# Reading a nanobody interface on a bacterial Aha1-like protein

The starting design was a 118-residue nanobody (VHH), modelled with its three CDR loops and part of its framework against a bacterial Activator of Hsp90 ATPase homologue 1/2-like C-terminal domain-containing protein.

Target sequence: MDPITVQTVVKAPLDHVWKCWTTPEDINSWAFASADWEARESVNDVVTGGTFNTVMAAKDGSAAFDFSGVYTVVEEGSLIEYDLDDQRHVVVKFTETPEGVIVTQTFDPESENARDMQQEGWQAILNNFKSYAERTVR

Starting design: QVQLVESGGGLVQPGGSLRLSCAASGFTFSNYWMNWYRQVPGQGLEWVTSISDKGSTNYADSVKGRFTVSRDNPKSTVSLQMNSLKPEDTGVYYCMALYPPPSGYEHWGQGTQVTVSS

Predicted structure:
Amino acid sequence: MDPITVQTVVKAPLDHVWKCWTTPEDINSWAFASADWEARESVNDVVTGGTFNTVMAAKDGSAAFDFSGVYTVVEEGSLIEYDLDDQRHVVVKFTETPEGVIVTQTFDPESENARDMQQEGWQAILNNFKSYAERTVR
Amino acid sequence: QVQLVESGGGLVQPGGSLRLSCAASGFTFSNYWMNWYRQVPGQGLEWVTSISDKGSTNYADSVKGRFTVSRDNPKSTVSLQMNSLKPEDTGVYYCMALYPPPSGYEHWGQGTQVTVSS
């Protein structure tokens, strides 16, 4: 079960990228793949051993899911690792470059859906993060 | 092969009842939220009801009190009991299986026609 990697380059300072990734109010603004979905009620204790939860909900009322987990590693400004409630592991790296911050997510896939469908969904959320962070930079 | 096959549609008089069924195969049914949507003539696709992987239900305001969704995980089926049917309930009813985000993948059935007419 090989992990899947998605990535983007965010043209914003690292402090801003980290804030957008970790602040509950910001998370509510980007943690969805398409306009048919919304994120709400985010809580985030971004320390090793801390927990997080975001409600990912369809705007038509058809579904609401908890996206939750426990942080296993938090290195401010550089690395976040967490286990989802179903025990799948996720690694998020932040790499500062002259062109911006490279944000790389590597996650354990679930076994129900094709790898490329999962990659597409995770990449779409990351792209939405990029758009949000870039338009909200000072 | 993922398959969702709806059945039980038909013609019924106003005030009547129908029971729709959706038979699922090719995936772990118990991990998915199940939904009913409908395509009503002259309107877009409309969400009708959902039942979570744990059995919690939710309904659109237009059908509350008249429709009841249920699931039978051993048989991999979801059912929709439709009572007190109205002409505005006429449409093609679709079963949809939803895996949680970030994957968020949707599997759709082919639909079954429900017509409420005198």
């Amino acid at each position: 079960m090989d992990p899947i990697t998605v990535q983007t380059v965010v043209k914003a300072p690292l402090d801003h990228v980290w804030k957008c990734w970790t602040t509950p109010e910001d998370i509510n603004s980007w943690a969805f793949a398409s306009a048919d979905w919304e994120a709400r009620e985010s809580v985030n204790d971004v320390v090793t051993g801390g927990t997080f939860n975001t409600v990912m909900a369809a705007k038509d009322g058809s579904a609401a899911f908890d996206f939750s987990g426990v942080y296993t590693v938090v290195e401010e400004g550089s690395l976040i690792e967490y286990d989802l409630d179903d025990q799948r592991h996720v690694v998020v790296k932040f790499t500062e470059t002259p062109e911006g911050v490279i944000v790389t997510q590597t996650f354990d896939p679930e076994s129900e859906n094709a790898r490329d469908m999962q990659q597409e969904g995770w990449q779409a959320i990351l792209n939405n993060f990029k758009s949000y962070a870039e338009r909200t930079v000072r | 092969q993922v398959q969702l096959v709806e059945s039980g549609g038909g013609l019924v008089q106003p005030g009547g009842s129908l029971r729709l069924s959706c038979a699922a195969s090719g995936f772990t049914f118990s991990n998915y939220w199940m939904n009913w949507y409908r395509q009503v003539p002259g309107q877009g696709l409309e969400w009708v009801t959902s039942i979570s992987d744990k059995g919690s239900t939710n309904y659109a305001d237009s059908v509350k009190g008249r429709f009841t969704v249920s699931r039978d995980n051993p048989k991999s089926t979801v059912s929709l009991q439709m009572n007190s049917l109205k002409p505005e309930d006429t449409g093609v009813y679709y079963c949809m299986a939803l895996y949680p985000p970030p994957s968020g993948y949707e599997h759709w059935g082919q639909g079954t026609q429900v017509t409420v007419s005198s």

Nothing was measured: all structures and outcomes here are computed predictions. Numbering is sequential along each chain and follows no antibody scheme.

Binder W33, Y37, W47, S50 and N58 gathered around the target stretch from D60 to F65. In CDR3, L98 and the prolines P100, P101 and P102 covered a hydrophobic patch formed by target W37, M56, F65, F67, W122 and I125. Binder T28, Y32, Y99 and S103 faced the acidic target loop carrying E110 and E112, while Y105 rested on target M117.

Each step mutated the incumbent, the best design so far, and was compared with it.

## CDR3 and the face around target S62

Step 1. Variant Y99A/P102T had lower predicted affinity than the incumbent and was dropped. Y99 had lain against target E110 and E112, whereas alanine only grazed target F65. T102 kept target F67 and W122, traded I125 for M56, and hydrogen-bonded to W122 through its backbone. Hydrogen bonds around target S62 also rearranged. Losing either the aromatic surface or the rigid proline could have been responsible.

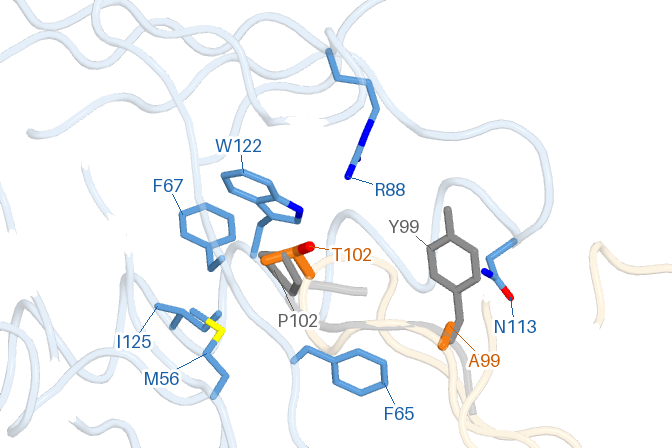
Y99A/P102T near target F65, F67, W122 and I125, with old side chains gray, new ones orange and target residues blue. Only one of the repeated predictions is pictured each time, with dashes for its possible hydrogen bonds; the text counts only contacts that most of the models share.

Step 2. What F27Y/W33K did was sharply reduce predicted binding, and it was discarded. F27 had only brushed target E112, but W33 had covered target S62 through F65. The variant could not be placed reliably, so its contacts are unknown. Replacing a broad ring with a flexible, charged chain is the likelier cause, though neither mutation was tried alone.

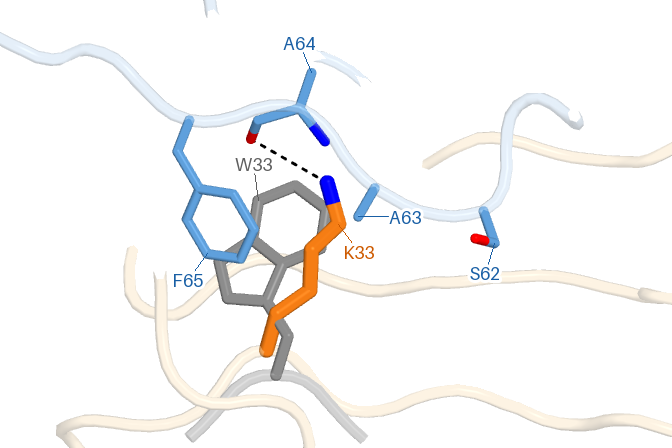
W33K beside target S62, A63, A64 and F65.

Step 3. With Y105A, predicted binding went up, and this variant became the incumbent. Tyrosine and alanine both touched target M117, so the contacts do not explain the gain. The large ring was apparently unnecessary there.

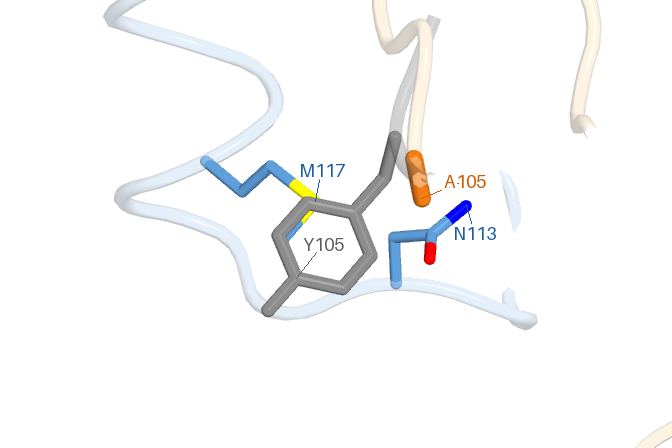
Y105A beside target N113 and M117.

Step 4. In the model, N35Y appeared to compromise binding severely and was rejected. Like the incumbent's asparagine, tyrosine touched target S62 and hydrogen-bonded to its backbone. However, binder Y37 lost its hydrogen bonds to target D60 and S62. The bulky ring may have kept its own contacts at a neighbour's expense.

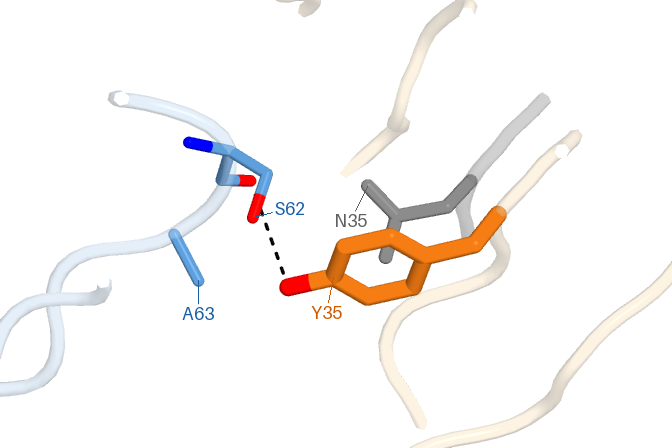
N35Y beside target S62 and A63.

## The acidic residues and the hydrophobic patch

Step 5. The binder bearing Y32W/P100K was predicted to engage the target more tightly than the incumbent, and replaced it. Y32 had by then only skimmed target E112 and N113. W32 hydrogen-bonded to E112 and leaned on N113, and binder N31 also gained a bond to E112.

K100 retained the proline's contact with target F65 and added a salt bridge to target D86, despite the nearby positive charge of target R88. Lysine can suit such a boundary, laying its hydrocarbon stem on a ring while its tip reaches an acid. The gain belongs to the pair, since neither mutation was isolated.

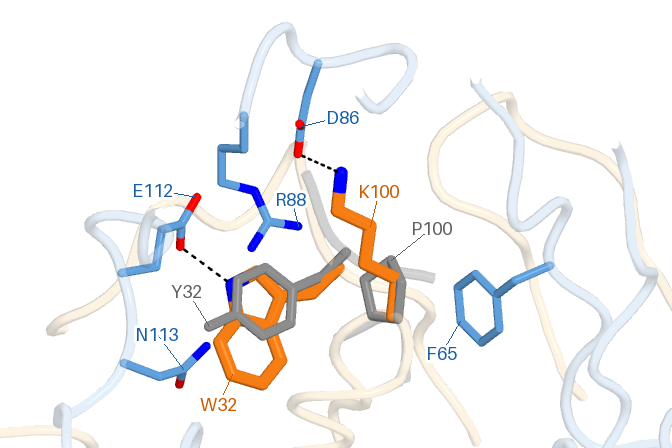
Y32W/P100K with target F65, D86, R88, E112 and N113.

Step 6. When P102T was applied alone, predicted binding weakened greatly, so proline stayed. P102 had nestled against target F67, W122 and I125, while the threonine variant yielded no dependable binding arrangement. Proline probably both shaped the loop and offered a nonpolar surface that threonine's hydroxyl could not.

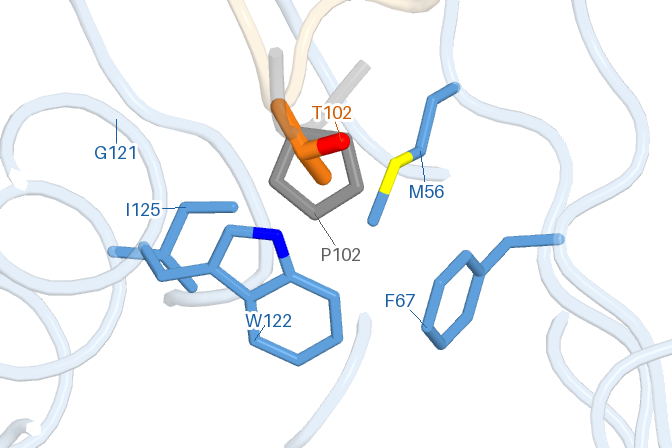
P102T among target M56, F67, G121, W122 and I125.

Step 7. Variant S103G had predicted affinity similar to the incumbent's and was not adopted. Serine's hydrogen bond to target E110 gave way to faint contacts with target N113, M117, Q118 and G121. The backbone of binder A105 gained a bond to N113, while binder N31 lost its bond to target E112 and W32 left N113. These changes may have cancelled out.

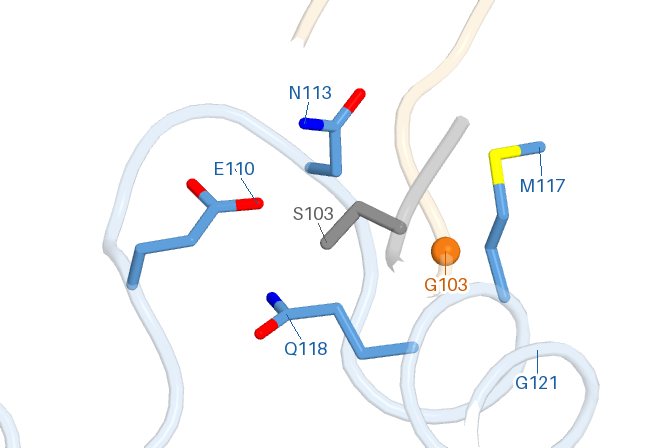
S103G near target E110, N113, M117, Q118 and G121.

Step 8. What T28H/N35I did was boost predicted binding, and both mutations were carried forward. T28 had scarcely reached target E112 in the incumbent, but the longer histidine lay against it and formed a hydrogen bond. I35 stayed against target S62 without asparagine's bond to its backbone, and binder W33 and S50 lost their packing with S62. Better reach at 28, a nonpolar fit at 35, or both could explain the gain.

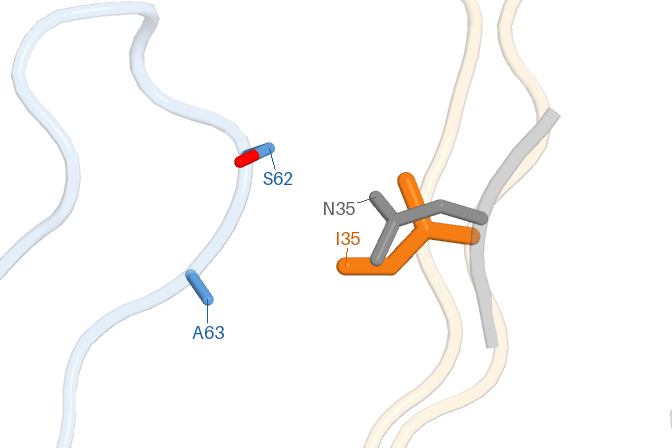
N35I beside target S62 and A63.

## The CDR3 tip and the target helix

Step 9. With P102A/S103P, predicted binding went down, and the incumbent stood. A102 gave up target F67, W122 and I125 for glancing contacts with M117 and G121. P103 met target A33 and G121 instead of bonding to E110. Among other shifts, binder K100 left target F65 and A105 left target M117. A proline one position along apparently could not stand in for P102.

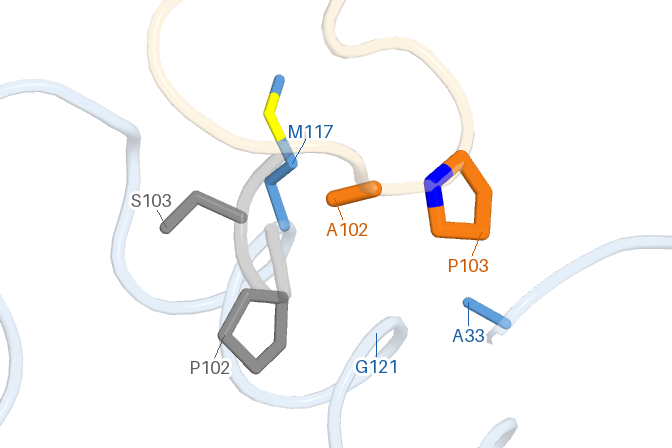
P102A/S103P near target A33, M117 and G121, with the old binder laid onto the new pose.

Step 10. In the model, P101Y/S103Y appeared to compromise binding heavily and was set aside. Y101 exchanged target M56 and F65 for F67. Y103 kept the bond to target E110 and spread over Q118, G121 and W122. Meanwhile, binder K100 lost its salt bridge and P102 lost target F67, suggesting that the large rings displaced the loop.

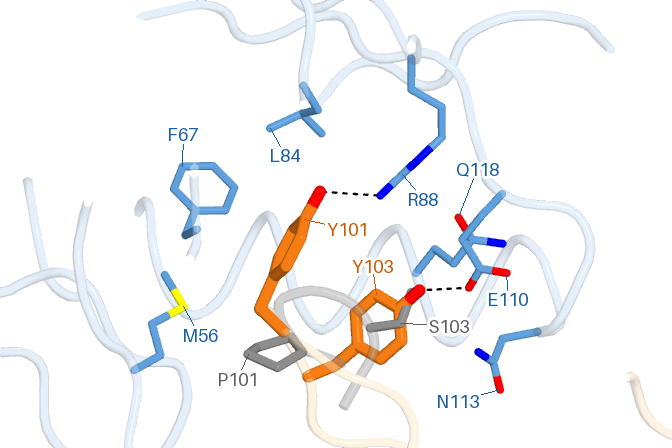
P101Y/S103Y with target M56, F67, R88, E110 and Q118.

Step 11. The binder bearing S103A was predicted to engage the target about as tightly as the incumbent, which was retained. Alanine lost the bond to target E110 and touched target Q118. Together with S103G, this suggested that the serine's hydrogen bond was worth little, as is common where water can compete.

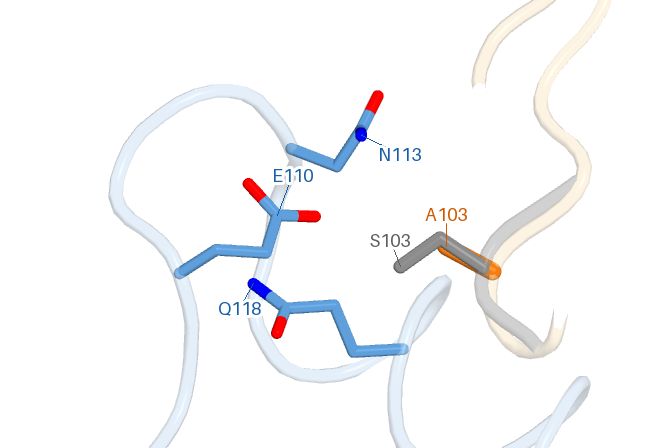
S103A beside target E110, N113 and Q118.

Step 12. When P101Y was applied alone, predicted binding weakened, and it was not kept. Proline had sat on target M56 and F65. Tyrosine reached target A33, W37, M56 and I125 and hydrogen-bonded to the A33 backbone. Those additions perhaps failed to repay the loss of F65 or of proline's backbone restraint.

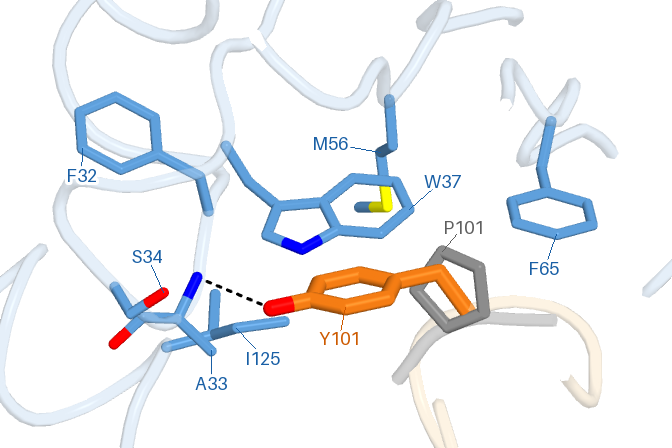
P101Y among target A33, W37, M56, F65 and I125.

## The CDR3 flank and CDR2

Step 13. Variant A105P had lower predicted affinity and was dropped. Proline kept target M117 and added N113, while binder S103 lost its bond to target E110. Because that bond had seemed dispensable, an unsuitable backbone constraint is the more plausible cause.

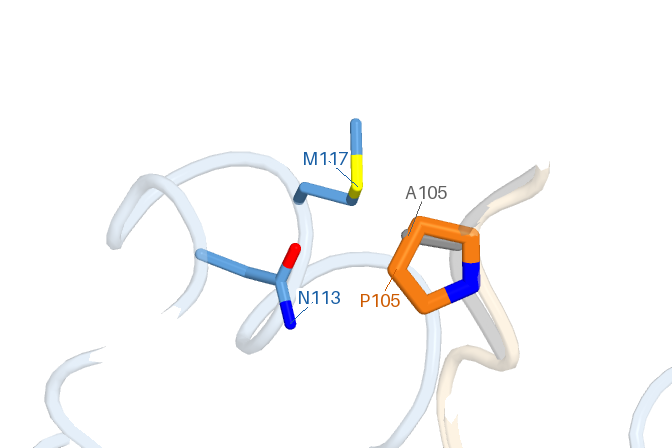
A105P beside target N113 and M117.

Step 14. What S50D/S103T did was greatly reduce predicted binding, leaving the incumbent in place. D50 touched target S62 but lost serine's hydrogen bond to its backbone. T103 kept the bond to target E110 and added contact with N113, M117 and Q118. Aspartate normally cannot donate a side-chain hydrogen bond, and its charge may be unwelcome by the loop carrying target D60. A contribution from T103 could not be excluded.

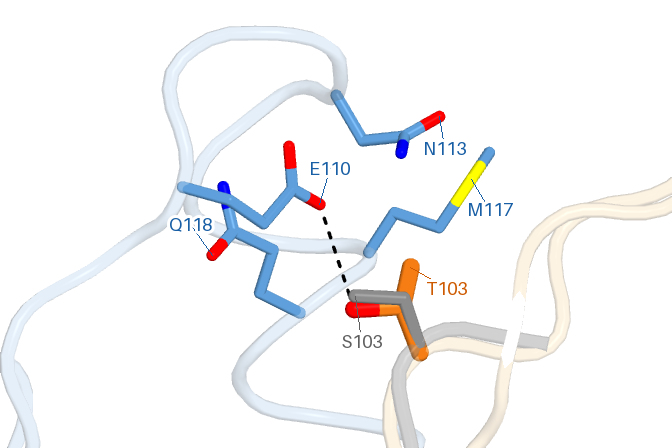
S103T near target E110, N113, M117 and Q118.

Step 15. With S103R, predicted binding went down, and serine was retained. Arginine formed no salt bridge with target E110, losing the hydrogen bond there and lying against target G121. Binder W32 also lost target N113. Since glycine and alanine were tolerated, arginine's size or charge probably mattered more than the missing bond.

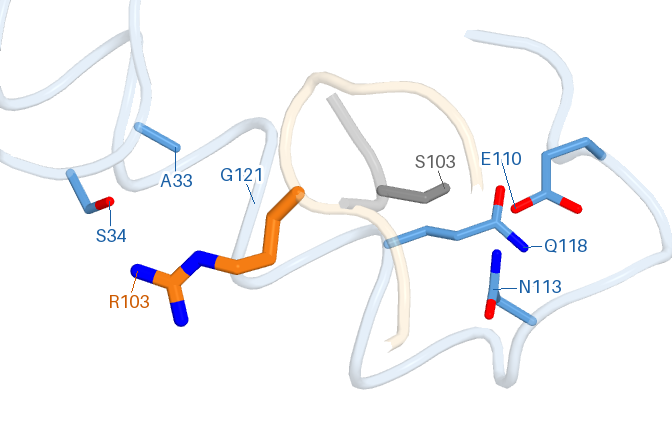
S103R near target A33, E110, N113, Q118 and G121.

Step 16. In the model, P101S/S103D appeared to compromise binding badly and was rejected. S101 lost target M56 and only grazed F65. D103 touched target G121 and placed a negative charge near E110, where serine had bonded. Binder P102 gained target M56, but W33 and L98 left target F65, and W47 left target D60. Lost hydrophobic cover and charge repulsion may both have contributed.

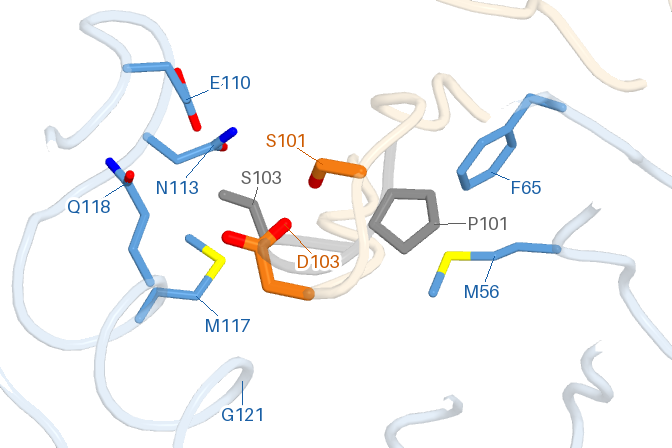
P101S/S103D with target M56, F65, E110 and G121.

Step 17. The binder bearing A105I was predicted to engage the target about as tightly as the incumbent, and alanine stayed. Isoleucine touched target N113 as well as M117. Binder H28 and W32 gained contact with target E112, while Y99 lost it and S103 lost its bond to target E110. The exchanges seemed to balance.

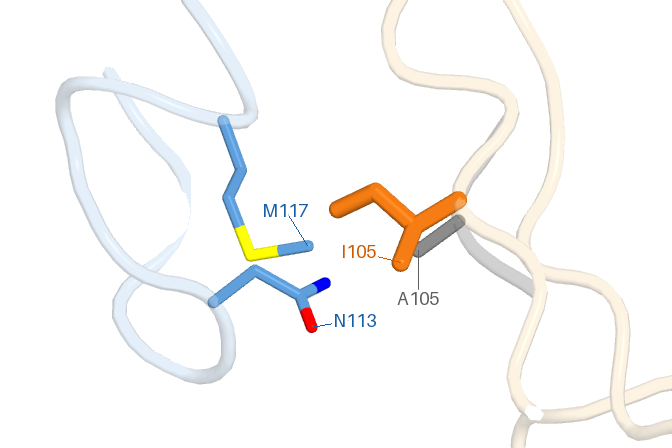
A105I beside target N113 and M117.

## The whole interface

The best design came from step 8. It carried T28H/Y32W/N35I/P100K/Y105A and was predicted to bind far better than the start.

Final design: QVQLVESGGGLVQPGGSLRLSCAASGFHFSNWWMIWYRQVPGQGLEWVTSISDKGSTNYADSVKGRFTVSRDNPKSTVSLQMNSLKPEDTGVYYCMALYKPPSGAEHWGQGTQVTVSS

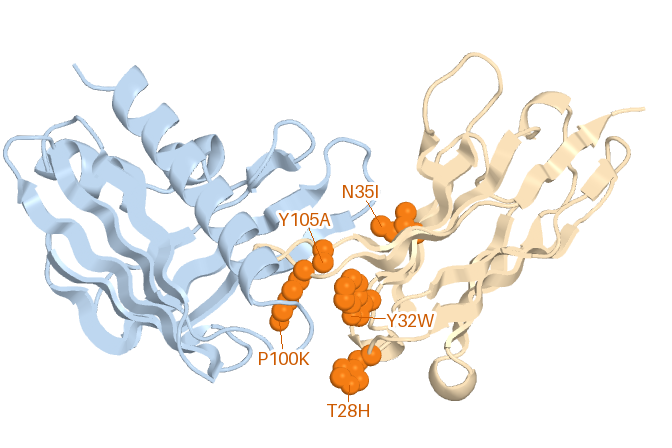
The final complex, with the target pale blue, the binder pale orange and side chains that differ from the start as orange spheres.

The predictions favor a compact, rigid CDR3 tip on the target's hydrophobic patch, with binder P101 against M56 and F65 and binder P102 against F67, W122 and I125. Around target D60 to F65, they favor keeping the binder's aromatic W33, Y37 and W47 and the small donor S50, although none of these was mutated alone.

At the acidic edges, they favor hydrogen-bond donors at binder 28 and 32 facing target E112, and lysine at 100 reaching target D86. That evidence, like the evidence for isoleucine at 35, comes from paired mutations. Binder 103 suits serine, alanine or glycine, and 105 suits alanine or isoleucine.

The predictions disfavor tyrosine at binder 35, 101 or 105, replacing P102, arginine at 103 and proline at 105. Lysine at 33 and aspartate at 50 or 103 are also suspect, though each appeared only alongside another mutation.